The target is a Dabb family protein from Balneolales.

Target sequence: MILHSVFFYLKKDAPENTAEEMQKDIKEKLSKIDSVKTIWAGPPEGIDRDVVDNDYTMSLHAQFEDLAALQRYQSDPLHVAFVEKYKPAFQEIRVFDTRIS

Starting antibody Fv, with heavy (HC) and light (LC) chains each numbered sequentially: VH: DVQLVESGGGLVQPGGSRKLSCAASGFTFSNYEMHWVRQAPEKGLEWVAYISKDGSKKYYADTVKGRFTISRDNPKNTLFLQMTSLRSEDTAMYYCARFDNSGRSLLRGMDVWGAGTTVTVSS VL: DIQLTQSPASLAVSLGQRVTISCRASESVLDDFVLALQWYQQKPGQPPKLLIYAESNLHSGVPARFSGSGSGTDFSLNIHPVEEDDIAMYFCQQTVSPRLTFGGGTKLEIK

Modelled complex:
């Protein structure tokens, strides 16, 4: 099983409510993709410690059965539509894929 | 200054061999993936070969696979292309290019190119 | 491998006009949340120079009159207004996998 974690760093000039809209669309639209077992989204907690990266704007965390399931998610029309809607706001993106179990 | 300098081109007969070098300066060479790209006279760009940061992964265009070998010497800041069994179709300007895909950036591209070195395969 | 088809192969425009160069990919260039499609400019006698990365992002030092757009498999480079310095070949590139490919190129001339 794969935990797919994505950290979005939005442009400073992105509309102020962009992150909230992303979180809603992740919960309501990306969650509908058949190959997604579980999915969560949220901003940084904001804990003020040196080792904590509070610079990202929104994160996404999704579980997949295997690599094939992750690939079906990435090519799904809902995923493509999400990218099309929000890509103008992306400054940086970091992706971590963790083997769980 | 960030710079890539190719050398080792020249005239070679069909079936011959040639080793190209690319000297890097002004940046930490081992932090970057590297490529060779060639351009035949009055033609477009053709990707030739790729090498990972530590040299452990290598990929080749089908047109050169089995004949060309990419390598790097990170302590010496040098990239190489060993060419064998050269054909007239290999006649081109050969560029080395730095590929930036460094972590927290959307930047995925060949952001630094050398001026190139010409290989001419002719009898 | 992903094939990139550029059009037109060449064009000539007057100074100040808008140019649109198309690049069509044989399959998606979407890598997770990034469209891995670049544009390069090559002036006569020079190596290529990166203009646009990740479909629409201007590389450092590139004038704002250049812009990139696209979705799915269809991408465009726009130049407006065209200046004399823009006489060059233009190439698209995909980097979804290490086996990169370039488009066939588009030659821009000024009338």
């Amino acid at each position: 099983m794969i935990l797919h974690s994505v950290f979005f760093y939005l442009k400073k000039d992105a509309p102020e409510n962009t992150a909230e809209e992303m979180q809603k669309d992740i919960k309501e639209k990306l969650s509908k993709i058949d190959s997604v077992k579980t999915i969560w989204a949220g901003p940084p907690e904001g804990i003020d410690r040196d080792v904590v990266d509070n610079d990202y704007t929104m994160s996404l965390h999704a579980q997949f059965e295997d690599l094939a399931a992750l690939q079906r998610y990435q090519s799904d029309p809902l995923h493509v539509a999400f990218v099309e809607k929000y890509k103008p706001a992306f400054q940086e993106i970091r992706v971590f894929d963790t083997r769980i179990s | 200054d960030v710079q890539l300098v190719e050398s080792g081109g020249g005239l070679v007969q069909p079936g011959g061999s040639r080793k190209l070098s690319c000297a890097a300066s002004g940046f930490t060479f081992s932090n970057y993936e590297m490529h060779w790209v060639r351009q035949a006279p009055e033609k477009g760009l053709e990707w030739v070969a790729y090498i990972s940061k530590d040299g452990s992964k290598k990929y080749y265009a089908d047109t050169v696979k089995g004949r060309f070998t990419i390598s790097r010497d990170n302590p010496k800041n040098t990239l190489f292309l060993q060419m064998t069994s050269l054909r007239s179709e290999d006649t081109a300007m050969y560029y080395c290019a730095r590929f930036d895909n460094s972590g927290r950036s959307l930047l995925r591209g060949m952001d630094v190119w050398g001026a190139g070195t010409t290989v001419t395969v002719s009898s | 491998d992903i094939q990139l088809t550029q059009s037109p192969a060449s064009l000539a425009v007057s100074l100040g006009q808008r140019v649109t160069i198309s690049c069509r990919a044989s399959e998606s260039v979407l890598d997770d949340f990034v469209l891995a499609l670049q544009w390069y400019q090559q002036k006569p006698g020079q190596p290529p120079k990166l203009l646009i990365y990740a479909e629409s992002n201007l590389h450092s030092g590139v004038p704002a009159r250049f812009s990139g757009s696209g979705s799915g498999t269809d991408f465009s480079l726009n130049i407006h207004p065209v200046e004399e310095d823009d006489i060059a070949m233009y190439f698209c590139q995909q980097t979804v996998s290490p086996r990169l490919t370039f488009g066939g190129g588009t030659k821009l001339e000024i009338k």

All structures and effects described here are computational predictions, and none has been confirmed by experiment.

Round 1 combines HC R104G and LC D32S, and the predicted effect is negative. In CDR-H3, glycine gives up the arginine's salt bridge to target E92, although HC S105 gains hydrogen bonds to the backbone of target I93. In CDR-L1, serine loses the aspartate's hydrogen bond to target H4. Either loss could be responsible, and the starting design remains the current lead.

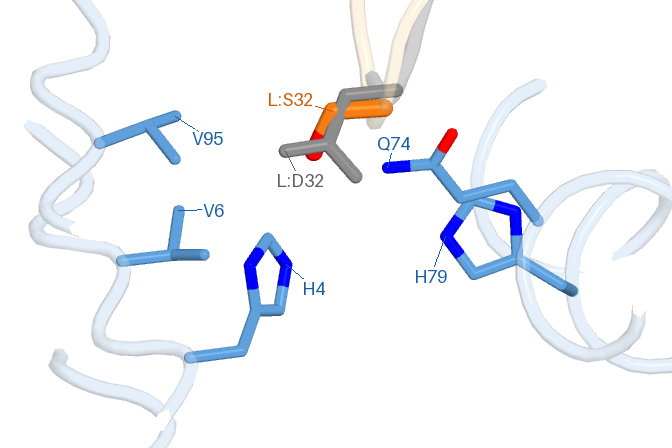
LC D32S near target H4, Q74 and H79, with the old side chain in gray, the new one in orange and target residues in blue. The close-ups each come from a single predicted structure, whose polar contacts are dashed; a bond that most other predictions lack is treated as absent in the text.

Round 2 pairs LC F33Y with LC E55D, and computed binding goes up. LC F33 lay against a largely hydrophobic patch of target V6, F8, H79, F82 and V83. Tyrosine keeps most of this packing and adds hydrogen bonds to target H4 and Y73, while LC D32 loses its own bond to H4. In CDR-L2, the shorter aspartate preserves the salt bridge to target K87. The hydroxyl plausibly helps, but the edits are not separated, and both enter the current lead.

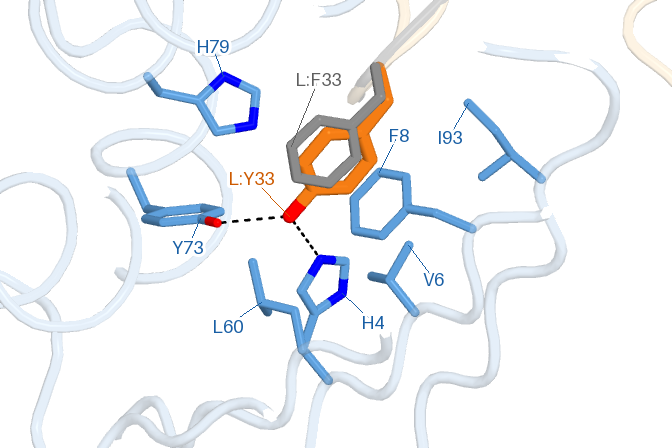
LC F33Y among target H4, V6, F8, Y73 and H79.

In round 3, LC D55N makes predicted binding much weaker. Asparagine is about the size of aspartate but neutral, and the salt bridge to target K87 dwindles to a marginal contact. Charge therefore appears to matter here, and the aspartate stays.

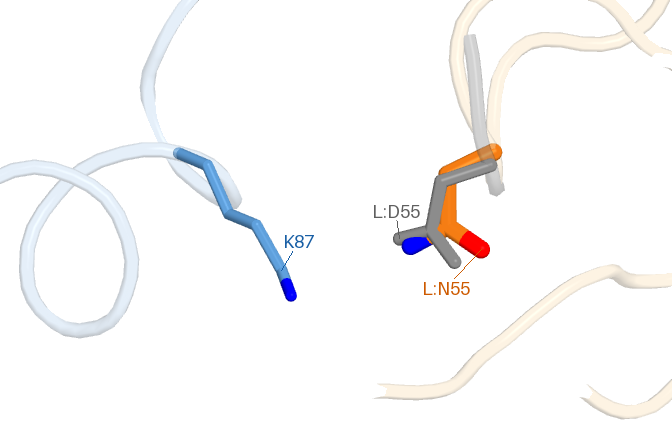
LC D55N beside target K87.

Round 4 introduces HC R104N, which is predicted to boost binding. The arginine formed salt bridges with target D53 and E92 but also sat close to the like charge of target R94. Asparagine rests against E92 and hydrogen-bonds to the backbone of target I93, while HC S105 gains a backbone-to-backbone bond with the same residue. Pairing with this strand, free of the repulsion, seems to outweigh the lost salt bridges. The edit joins the current lead.

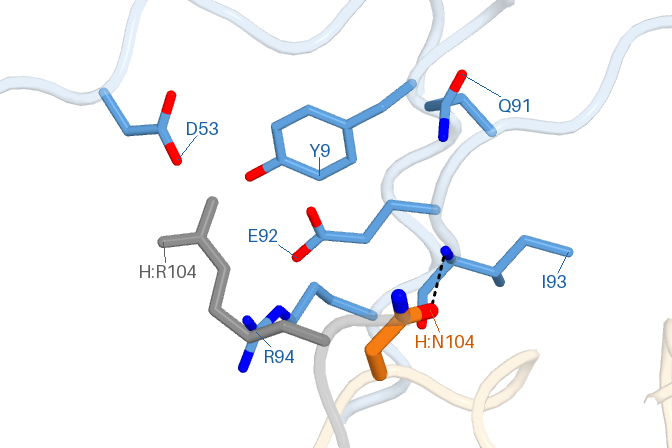
HC R104N near target D53, E92, I93 and R94.

With HC L106F in round 5, computed binding goes down sharply. This CDR-H3 leucine fitted against target F90, Q91 and I93, whereas phenylalanine reaches only I93. HC N104 and S105 also lose their bonds to the I93 backbone, suggesting that the bulkier ring pushes the loop off the strand. Leucine is retained.

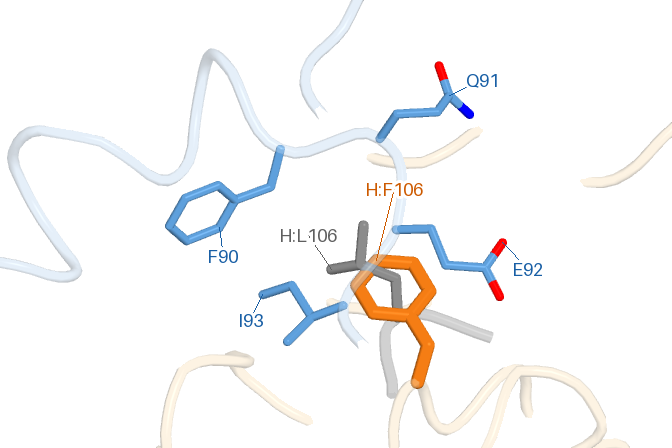
HC L106F near target F90, Q91 and I93.

Round 6 tests LC L30G, and the predicted effect is strongly negative. The CDR-L1 leucine covered V80 and V83 on a target helix. Glycine removes that hydrophobic cover and may loosen the loop, but the variant cannot be placed reliably on the target, so its contacts are unknown. The current lead is unchanged.

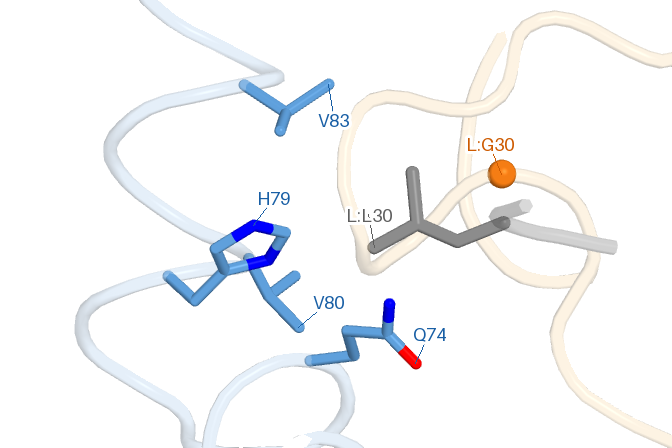
LC L30G near target V80 and V83, with the variant laid onto the earlier design's pose.

HC L106K, in round 7, is predicted to diminish binding greatly. Lysine makes no lasting contact with the target in place of the leucine's packing, and the bonds from HC N104 and S105 to target I93 again disappear. A charged side chain probably suits this nonpolar spot poorly, and the edit is dropped.

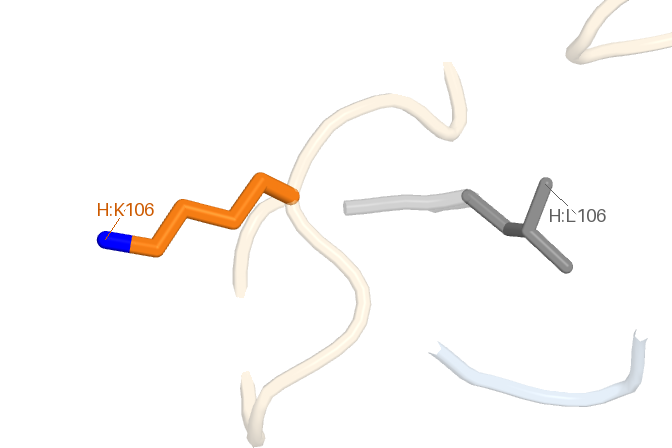
HC L106K, with the old binder laid onto the new pose and no target residue close enough to be drawn.

Round 8 makes LC D32G and LC Y33N together, and predicted binding is far weaker. The aspartate only grazed the target, while the tyrosine supplied extensive packing and bonds to target H4 and Y73. No dependable binding geometry emerges for the variant. Loss of the ring is the likelier cause, though glycine may also unsettle CDR-L1, and neither edit is kept.

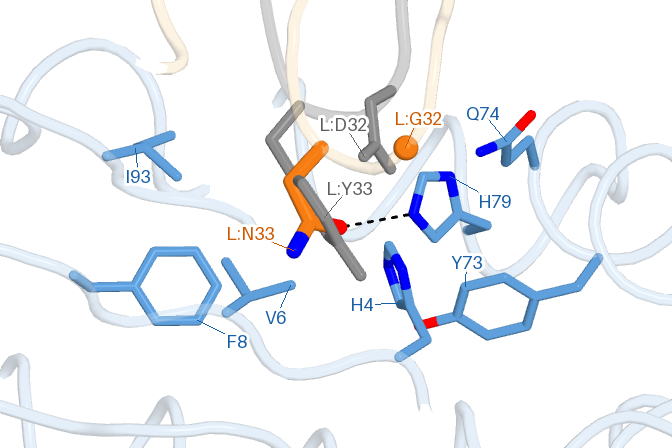
LC Y33N and LC D32G near target H4, V6, F8, Y73 and H79.

In round 9, HC N104R accompanies LC D32S, and computed binding goes down. Arginine regains the salt bridge to target E92 but again approaches target R94, and the backbone bonds to target I93 are lost. The serine is as peripheral as the aspartate it replaces. Round 4 points to the arginine as the main cost, and the current lead stands.

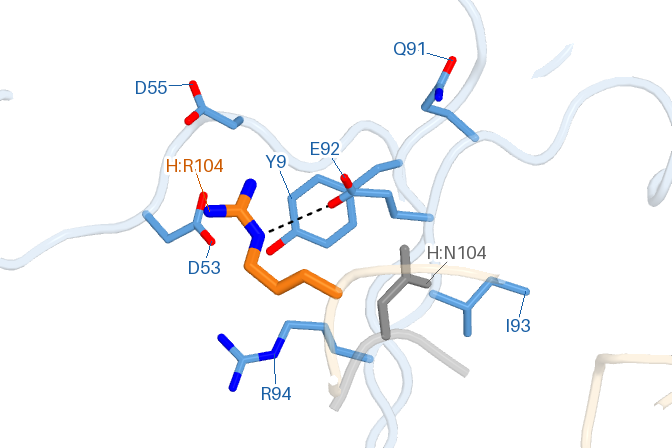
HC N104R near target Y9, E92, I93 and R94.

Round 10 combines HC N104S with LC Y33F, and the predicted effect is markedly negative. Serine, shorter than asparagine, only brushes target E92 and I93 and lacks the bond to the I93 backbone. Phenylalanine keeps most of the ring's packing but cannot hydrogen-bond to target H4 or Y73, although LC D32 picks up H4. Both sites lose polar contacts, and their shares of the decline are unresolved. Neither edit is carried forward.

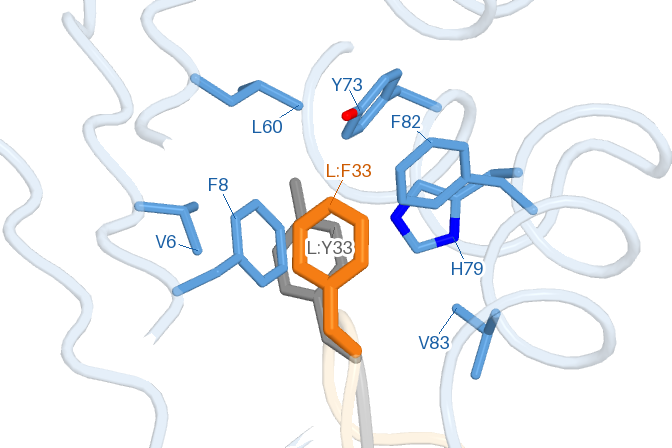
LC Y33F among target V6, F8, Y73, H79 and F82.

For HC N104L in round 11, predicted binding is weaker. Leucine resembles asparagine in size but has no polar group, and it leans on target R94 instead of bonding to target I93. HC S105 loses its backbone bond as well. The amide, rather than its bulk, appears to be what helps, so asparagine stays.

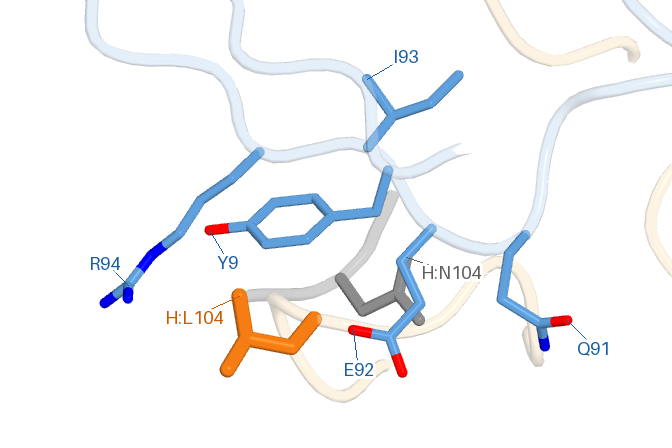
HC N104L near target E92, I93 and R94.

Round 12 brings HC N101S and LC L35Y, and the predicted effect is positive. HC position 101, in CDR-H3, has no persistent target contact with either side chain. In CDR-L1, the leucine touched only target K87, whereas tyrosine lies against both K87 and target E84 and hydrogen-bonds to the latter. This wider contact is the visible explanation, though an indirect contribution from the serine remains possible. Both edits pass into the current lead.

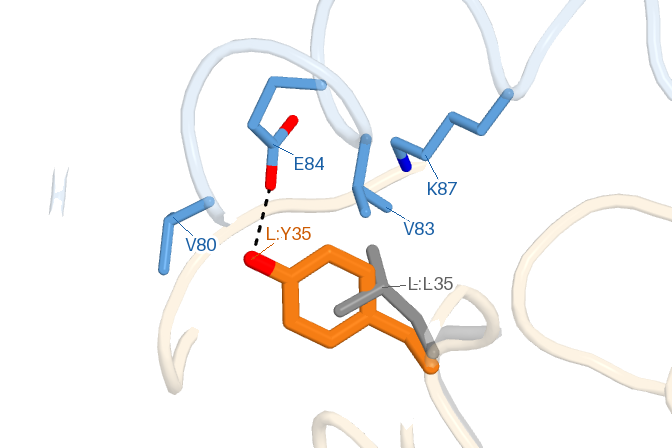
LC L35Y beside target V83, E84 and K87.

In round 13, HC N104R together with LC Y33F is predicted to diminish binding. Arginine trades the bond to the target I93 backbone for a salt bridge to target E92 and packing against target Y9 and R94. Phenylalanine forfeits the hydroxyl's two bonds, while LC D32 gains bonds to target H4 and Q74. These substitutes apparently fall short, and the pair is discarded.

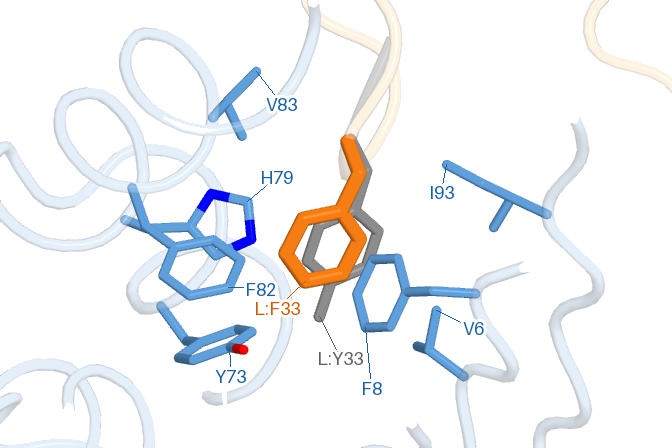
LC Y33F among target V6, F8, Y73, H79 and V83.

Round 14 applies LC Y33F and LC Y35D, and computed binding goes down. LC position 33 again keeps its packing without its hydrogen bonds. Aspartate at LC position 35 forms a salt bridge to target K87 but gives up the ring's packing and the bond to target E84, whose negative charge it may also repel. Either edit could account for the result, and both tyrosines remain.

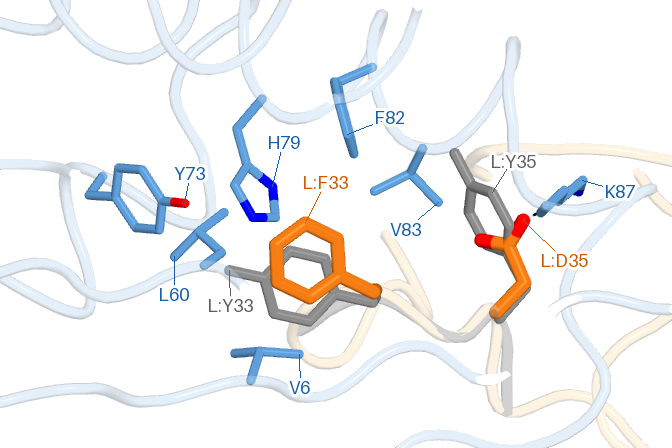
LC Y33F and LC Y35D near target V6, Y73, H79, V83 and K87.

With HC S105N in round 15, predicted binding is essentially unchanged. The serine paired backbone to backbone with target I93, whereas asparagine bonds to that backbone and contacts target E92, taking over the role of HC N104. HC L106 now pairs with I93, HC G103 bonds to target R94, and HC L107 replaces L106 against target F90. The loop seems to slide into an equivalent arrangement, and the current lead is kept.

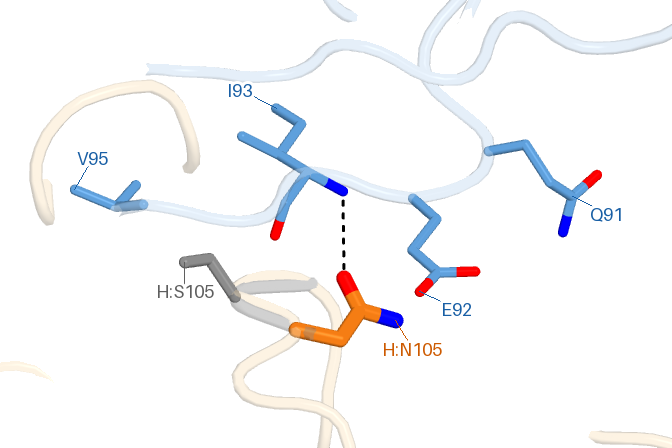
HC S105N near target Q91, E92, I93 and V95.

The best design overall comes from round 12 and carries HC N101S and R104N with LC F33Y, L35Y and E55D. Its predicted binding is far stronger than that of the starting design, and its interface is modelled with confidence.

Final sequence: VH: DVQLVESGGGLVQPGGSRKLSCAASGFTFSNYEMHWVRQAPEKGLEWVAYISKDGSKKYYADTVKGRFTISRDNPKNTLFLQMTSLRSEDTAMYYCARFDSSGNSLLRGMDVWGAGTTVTVSS VL: DIQLTQSPASLAVSLGQRVTISCRASESVLDDYVYALQWYQQKPGQPPKLLIYADSNLHSGVPARFSGSGSGTDFSLNIHPVEEDDIAMYFCQQTVSPRLTFGGGTKLEIK

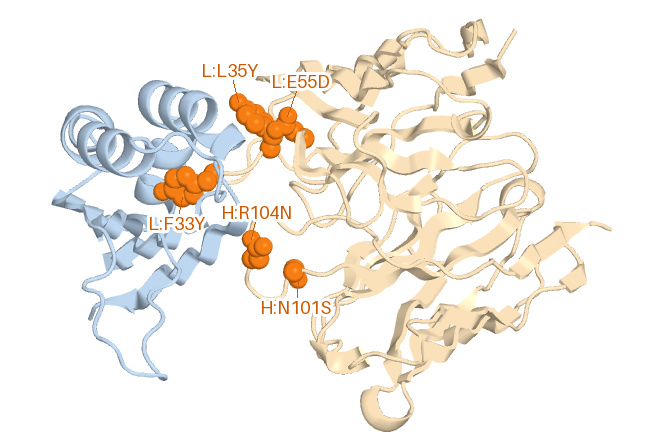
The whole final complex, with the target in pale blue, the binder in pale orange and side chains that differ from the start as orange spheres.

Against this target, the predictions favor an aromatic ring at LC 33 over target V6, F8, H79, F82 and V83, preferably a tyrosine that also reaches H4 and Y73, although this position was never varied alone. Along the target helix, they favor leucine at LC 30 against V80 and V83, a negative charge at LC 55 opposite K87 and, less certainly, tyrosine at LC 35 spanning E84 and K87. At the target strand, they favor asparagine at HC 104 bonding to the I93 backbone and leucine at HC 106 against F90, Q91 and I93, with either serine or asparagine between them.

The predictions argue against neutralizing LC 55, stripping the side chain from LC 30, placing phenylalanine or lysine at HC 106, or using arginine or leucine at HC 104. Designs that lose the ring or hydroxyl at LC 33 also fare worse, though always alongside another edit.